Biochemist: The target is a DUF6818 domain-containing protein from Phytophthora: MVQRGRRAGYHNYSVNEQMLLCTVAAEVKPLGRNMWEEVALEYNSRRGRSWLERDYDSLRRKFRNLYGKTKPTGNNDGFPPKLRPIALAHEVQYAIEMKGGAHVA

The starting nanobody, numbered sequentially along its chain, is: QVQLVESGGGLVQAGGSLRLSCAASGSISSIFIMGWYRQAPGKERELVAAIMSLSGRTYYADSVKGRFTISRDNAKNTVYLQMNSLKPEDTAVYYCAADDSLTLERYWGQGTQVTVSS

Predicted starting complex, target first:
Amino acid sequence: MVQRGRRAGYHNYSVNEQMLLCTVAAEVKPLGRNMWEEVALEYNSRRGRSWLERDYDSLRRKFRNLYGKTKPTGNNDGFPPKLRPIALAHEVQYAIEMKGGAHVA
Amino acid sequence: QVQLVESGGGLVQAGGSLRLSCAASGSISSIFIMGWYRQAPGKERELVAAIMSLSGRTYYADSVKGRFTISRDNAKNTVYLQMNSLKPEDTAVYYCAADDSLTLERYWGQGTQVTVSS
């Protein structure tokens, strides 16, 4: 697929792309650039047919964007699909920090 | 490909207690949230409680906070809902739910009836 005609060249991540990113990050639990390159290899091997290929830096920045958002309360609304990537990103970040803290502590 | 089996529903007097169980089986490795929903006649299905697989963090609807407790037994892939100080307003069909991070699917059990008599 050729360009959509936008000069900025940036494509937003769909909910499904965000969920795949968070799922792969949960499996890898990346602690540095080399492990984010592993996330990129796995993400791109499992991405949907029409999805844009993403490099490690794009994936890492998108993940940081997701966990930087206010954690959904989950109370009363049951985590609608739009909020699940943010919720999962917070859970994955918790797991990454536990992995890193176990090695440091 | 995810199966959820609820048990523990029944009839109880107001002020009483019940414990619901939900055993998960199948392709469960990407399940990241499990929880309980309920639906009373004429009402929409609503969240009761949820628990996160990675952290164990719990979430509750305002109407049940302090009375209900969700917990899990990872060895049995089972979540529980301990329901104390039951009120007639808690009367509903209670459904177990599990959220898959890979498919965005929310899987549902068949439901178990809880009836609280005054």

Structural biologist: All structures and outcomes here are computed predictions, not laboratory measurements.

Biochemist: What does the binder replacement p.Ser30Asn do?

Structural biologist: Predicted affinity falls sharply. In CDR1, Ser30 has no steady partner, and asparagine only grazes target Thr23. Binder Phe32 loses contact with target Arg84, and binder Arg106 its hydrogen bond to target Gly78, with no obvious local cause. The starting design remains the reference.

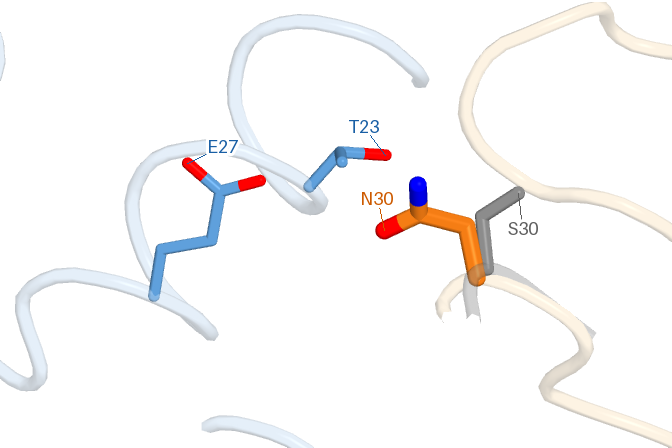
Replacement p.Ser30Asn, with the old side chain gray, the new one orange, and target Thr23 and Glu27 blue. The close-ups each come from a single predicted structure, whose polar contacts are dashed; the discussion ignores those that don't recur across predictions.

Biochemist: What about p.Phe32Trp, p.Met52Phe, p.Leu102Ile and p.Leu104Met together?

Structural biologist: Predicted affinity rises, making this the reference. The larger Trp32 keeps target Met19, Arg84 and Leu88 and adds Ala87. Phe52 in CDR2 retains target Phe79 and Glu91, and Ile102 in CDR3 retains Thr23. Met104 gains target Pro81, although binder positions 99 and 104 lose polar bonds to target Arg84. Fuller hydrophobic packing may explain the gain, but no single replacement can be credited.

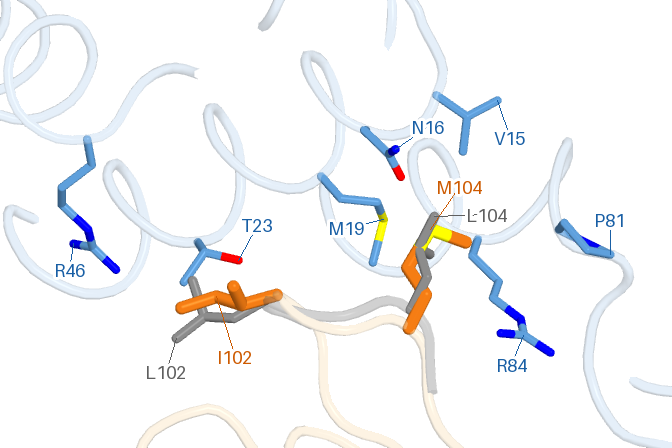
Replacements p.Leu104Met and p.Leu102Ile with target Val15, Met19, Thr23 and Pro81.

Biochemist: And p.Trp32Tyr, p.Phe52Tyr, p.Leu54Ile and p.Tyr59Arg?

Structural biologist: Predicted affinity is about level, so the reference stays. Tyr32 gives up target Arg84 and Ala87, and Tyr52 gives up Phe79. Meanwhile, in CDR2, Ile54 adds target Ala95 and Arg59 reaches Phe79. Gains and losses may cancel.

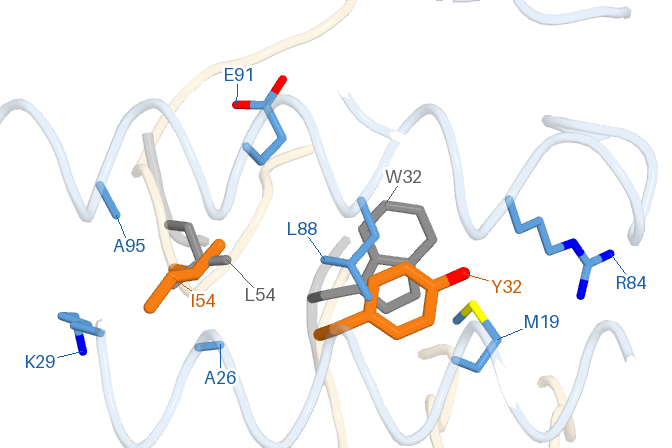
Replacements p.Leu54Ile and p.Trp32Tyr with target Met19, Ala26, Leu88 and Ala95.

Biochemist: How does the round with p.Phe52Gln, p.Leu54Ile, p.Ser55Arg and p.Ser101Thr go?

Structural biologist: This is expected to be a far weaker binder, and it cannot be placed reliably. In the reference, Phe52 touches target Phe79, while Ser55 hydrogen-bonds to target Glu91. Losing the ring and crowding that serine's site could both hurt.

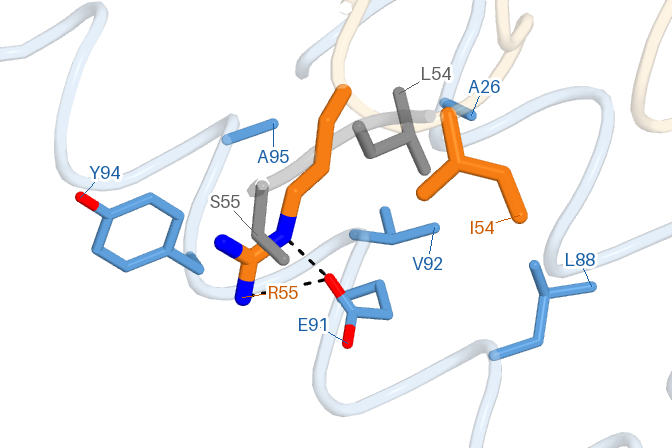
Replacements p.Leu54Ile and p.Ser55Arg with target Glu91, Val92 and Tyr94.

Biochemist: What follows from p.Trp32Asp, p.Phe52Asn, p.Leu54Val and p.Ser101His?

Structural biologist: Predicted affinity decreases steeply. The nanobody adopts a different pose, with Asp32 pairing with target Arg64 and Asn52 hydrogen-bonding to target Glu97. Trading two aromatics for small polar groups plausibly removes the packing that favors the original site.

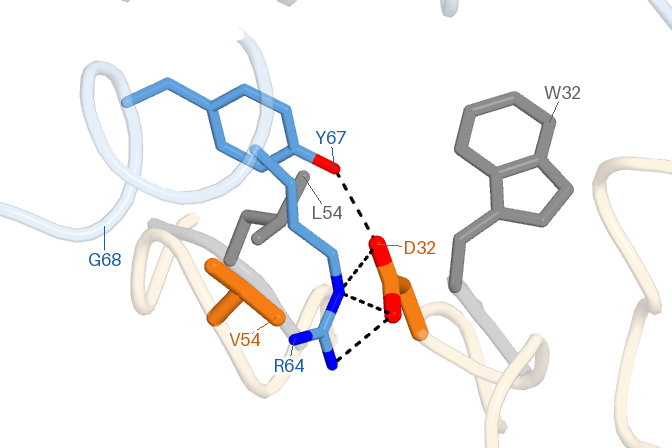
Replacements p.Trp32Asp and p.Leu54Val with target Arg64 and Tyr67, the old binder overlaid on the new pose.

Biochemist: And p.Phe52Ile, p.Arg57Ser, p.Ser101Val and p.Arg106Leu?

Structural biologist: They are predicted to destabilize the complex greatly, and its geometry is uncertain. The new side chains cannot reproduce binder Arg57's salt bridge to target Glu91, or form side-chain hydrogen bonds at 101 and 106, where the reference bonds to target Thr23 and Asp77. Any of these losses might matter.

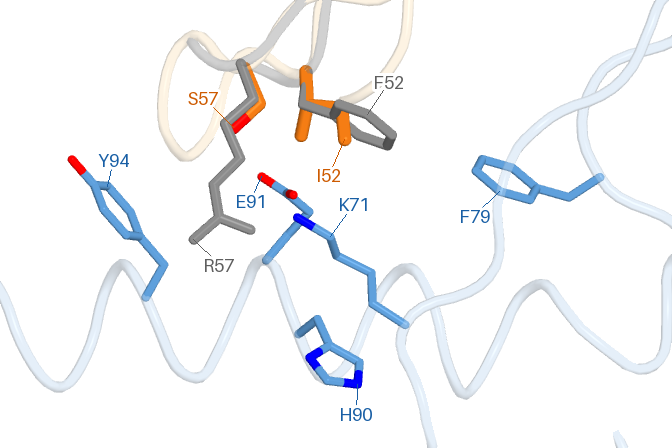
Replacements p.Arg57Ser and p.Phe52Ile, overlaid on the reference pose, with target Lys71, Phe79 and Glu91.

Biochemist: What happens with p.Trp32Phe and p.Phe52Gly?

Structural biologist: Predicted affinity falls a long way. Glycine has no side chain to lay against target Phe79, and the pose shifts, with Phe32 leaving target Met19 and Arg84. Phenylalanine reaches both in the starting design, so I suspect the gap at 52, though this round doesn't isolate it.

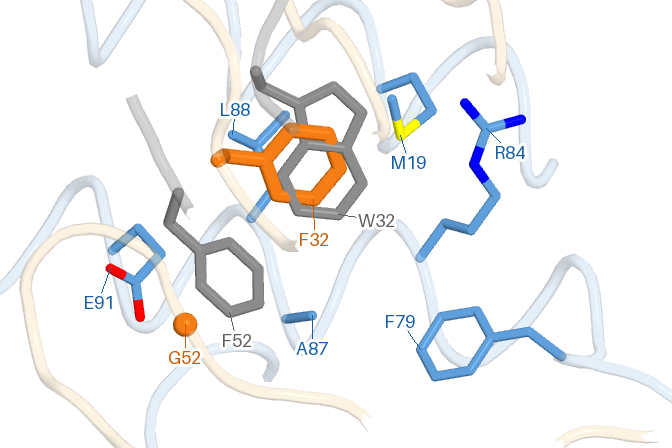
Replacements p.Trp32Phe and p.Phe52Gly with target Met19, Phe79, Leu88 and Glu91.

Biochemist: How about p.Ser55Thr?

Structural biologist: It is predicted to stabilize the complex, and joins the reference. Threonine keeps the hydroxyl bond to target Glu91 and the contact with Tyr94, while exchanging a backbone hydrogen bond for packing against Glu91. Binder Leu54 also gains target Ala95, and Ile102 gains target Leu20. The extra methyl probably makes the fit snugger without sacrificing the hydroxyl.

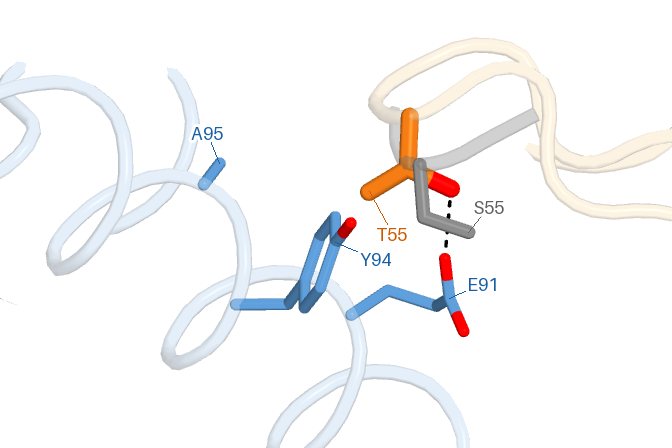
Replacement p.Ser55Thr with target Glu91, Tyr94 and Ala95.

Biochemist: What does p.Met104Trp do?

Structural biologist: A much weaker binder is expected. Methionine lies against target Val15, Met19, Pro81 and Arg84, and in this reference its backbone hydrogen-bonds to Arg84. Tryptophan gains a hydrogen bond to target Asn16 but loses both Arg84 interactions. The rigid ring may fit poorly where a flexible chain can adapt.

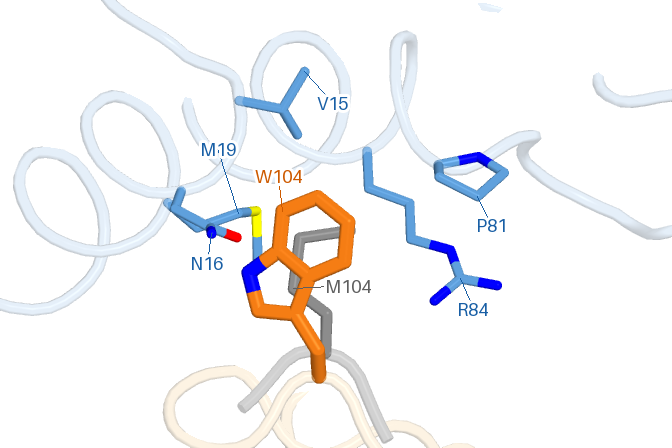
Replacement p.Met104Trp with target Val15, Asn16, Met19, Pro81 and Arg84.

Biochemist: And p.Leu54Tyr?

Structural biologist: Predicted affinity decreases. Leucine nestles among target Ala26, Val92 and Ala95; tyrosine keeps Ala26 but trades the others for Leu88. That patch of small hydrophobic residues seems to suit a compact aliphatic side chain better.

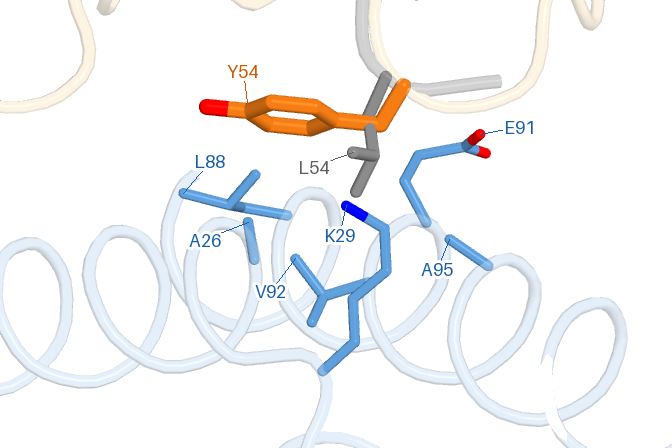
Replacement p.Leu54Tyr with target Ala26, Leu88, Val92 and Ala95.

Biochemist: What comes of p.Ile33Met?

Structural biologist: Predicted affinity is essentially unchanged, and the reference keeps isoleucine. Either CDR1 side chain touches target Phe79, suggesting that this contact tolerates both branched and linear hydrophobic shapes.

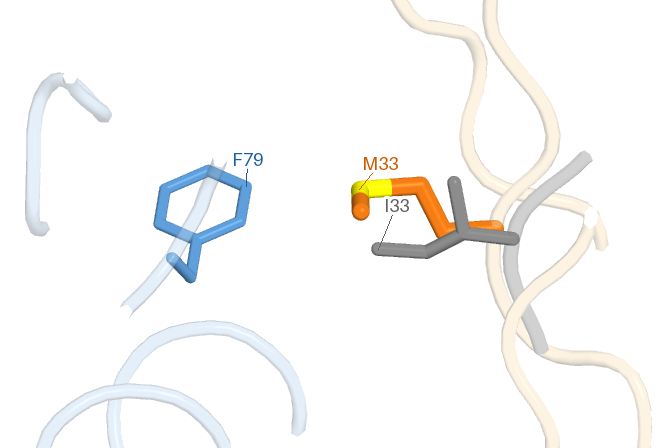
Replacement p.Ile33Met with target Phe79.

Biochemist: How do p.Phe52Met and p.Arg106His fare?

Structural biologist: The pair is predicted to destabilize the complex severely. Met52 keeps target Glu91 but loses Phe79, and the shorter His106 loses arginine's hydrogen bond to the target Asp77 backbone. Framework Tyr37 and Leu47 also lose contacts with target Asp77 and Asn76, so the grip on that whole loop appears to loosen.

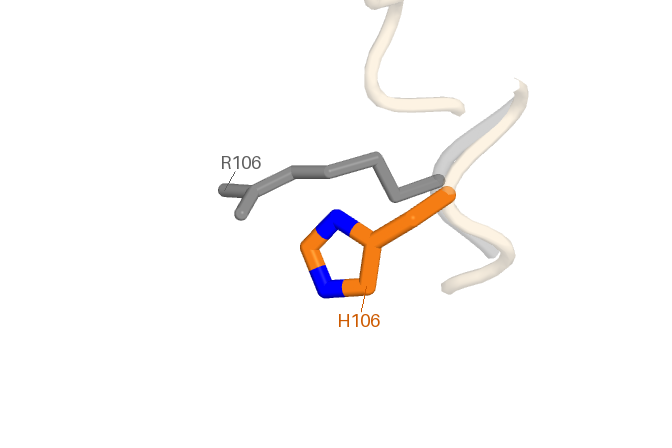
Replacement p.Arg106His, the old binder overlaid on the new pose, with no target residue near enough to draw.

Biochemist: What about p.Thr55Ile, p.Arg57Phe, p.Ile102Gln and p.Met104Ser?

Structural biologist: Predicted affinity falls drastically, and no dependable arrangement emerges. The binder loses the hydroxyl and charge that engage target Glu91, while putting polar groups where hydrophobic ones meet target Val15, Met19 and Leu20. Both mismatches could contribute.

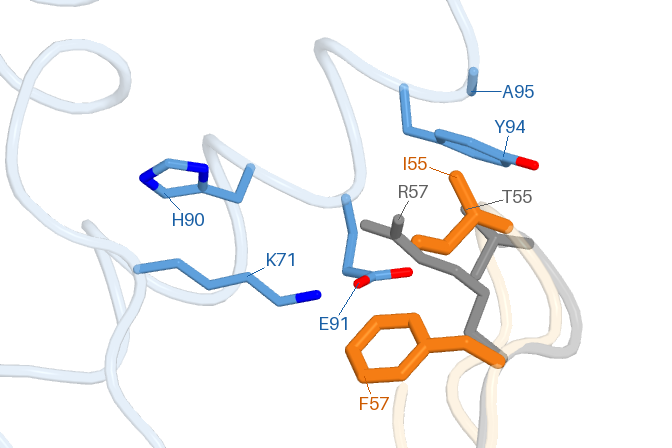
Replacements p.Arg57Phe and p.Thr55Ile, overlaid on the reference pose, with target Lys71, Glu91 and Tyr94.

Biochemist: And the round with p.Ser30Asn and p.Asp99Glu?

Structural biologist: Predicted affinity increases, and both enter the reference. In CDR3, Asp99 has no steady partner, whereas glutamate, one methylene longer, forms a salt bridge with target Arg84. Asn30 only brushes target Thr23, Glu27 and Arg46. The bridge is the likelier cause, especially as Asn30 alone is unfavorable in the starting design, but the backgrounds differ and Glu99 isn't isolated.

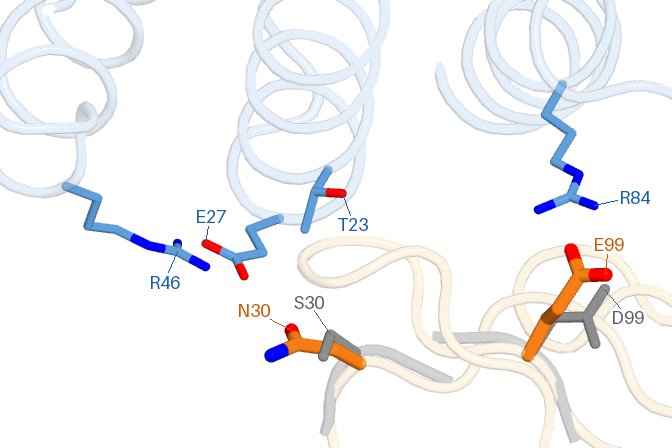
Replacements p.Ser30Asn and p.Asp99Glu with target Thr23, Glu27, Arg46 and Arg84.

Biochemist: What do p.Leu54Ile, p.Thr55Pro, p.Arg57Leu and p.Glu99Asp give?

Structural biologist: The variant is expected to be a much weaker binder, with no trustworthy placement. Proline and leucine cannot supply the side-chain hydrogen bond and salt bridge to target Glu91, and aspartate may again fall short of target Arg84.

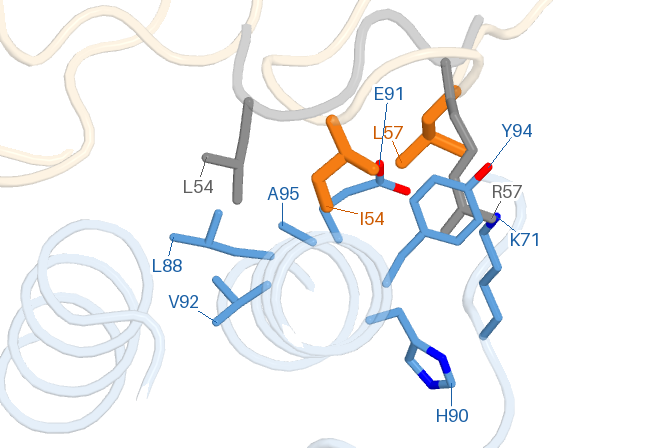
Replacements p.Leu54Ile and p.Arg57Leu, overlaid on the reference pose, with target Glu91, Val92 and Tyr94.

Biochemist: And p.Ser101Lys?

Structural biologist: Predicted affinity falls. This CDR3 serine hydrogen-bonds to target Thr23, whereas lysine merely rests against Thr23 and Leu88. Binder Trp32 also loses target Met19, and Ile102 loses target Leu20, so the long chain may disturb its neighbors.

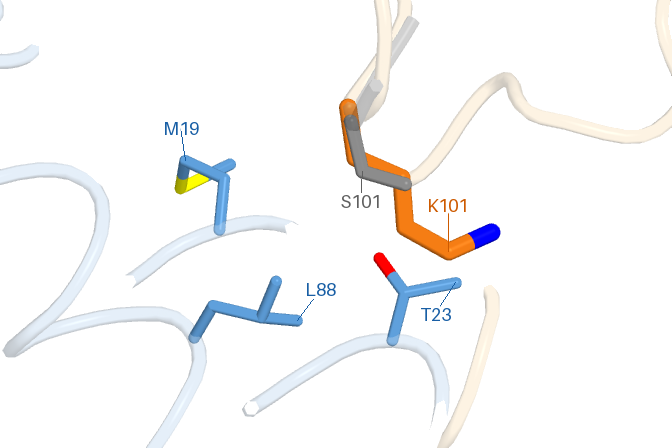
Replacement p.Ser101Lys with target Met19, Thr23 and Leu88.

Biochemist: Which design is best overall?

Structural biologist: The one carrying p.Ser30Asn, p.Phe32Trp, p.Met52Phe, p.Ser55Thr, p.Asp99Glu, p.Leu102Ile and p.Leu104Met. Its interface is modelled confidently, and it is expected to be a far stronger binder than the start: QVQLVESGGGLVQAGGSLRLSCAASGSISNIWIMGWYRQAPGKERELVAAIFSLTGRTYYADSVKGRFTISRDNAKNTVYLQMNSLKPEDTAVYYCAAEDSITMERYWGQGTQVTVSS

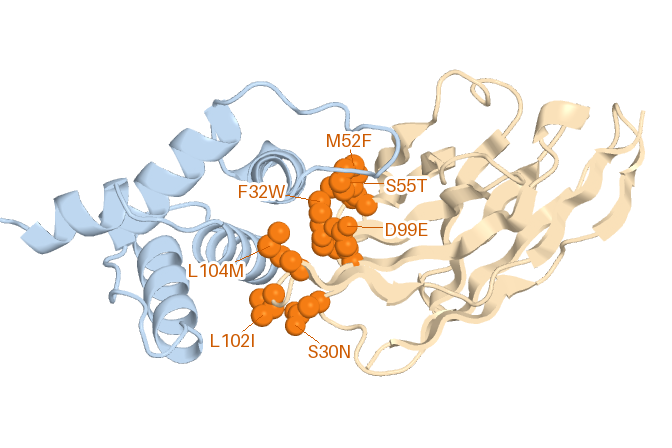
The final complex, with the target pale blue, the binder pale orange and side chains differing from the start as orange spheres.

Biochemist: So what does this target want from a binder?

Structural biologist: The predictions favor hydrophobic side chains sized to the target's helical surface: an aromatic at binder 32 against Met19 and Leu88, a compact aliphatic at 54 against Ala26, Val92 and Ala95, isoleucine at 102 against Leu20, and flexible methionine at 104 by Val15 and Pro81. Binder Phe52 and a hydrophobic residue at 33 cover target Phe79.

They also favor polar anchors around that packing: Thr55 and Arg57 for target Glu91, Glu99 for target Arg84, small Ser101 for target Thr23, and Arg106 with the framework for the target's Asn76–Asp77 loop. Several of these preferences rest on combined replacements, so they are less certain individually.

The predictions argue against bulky rings at 54 or 104, lysine at 101, and combinations that put small or polar aliphatic residues at 32 and 52 or strip target Glu91 of its polar partners.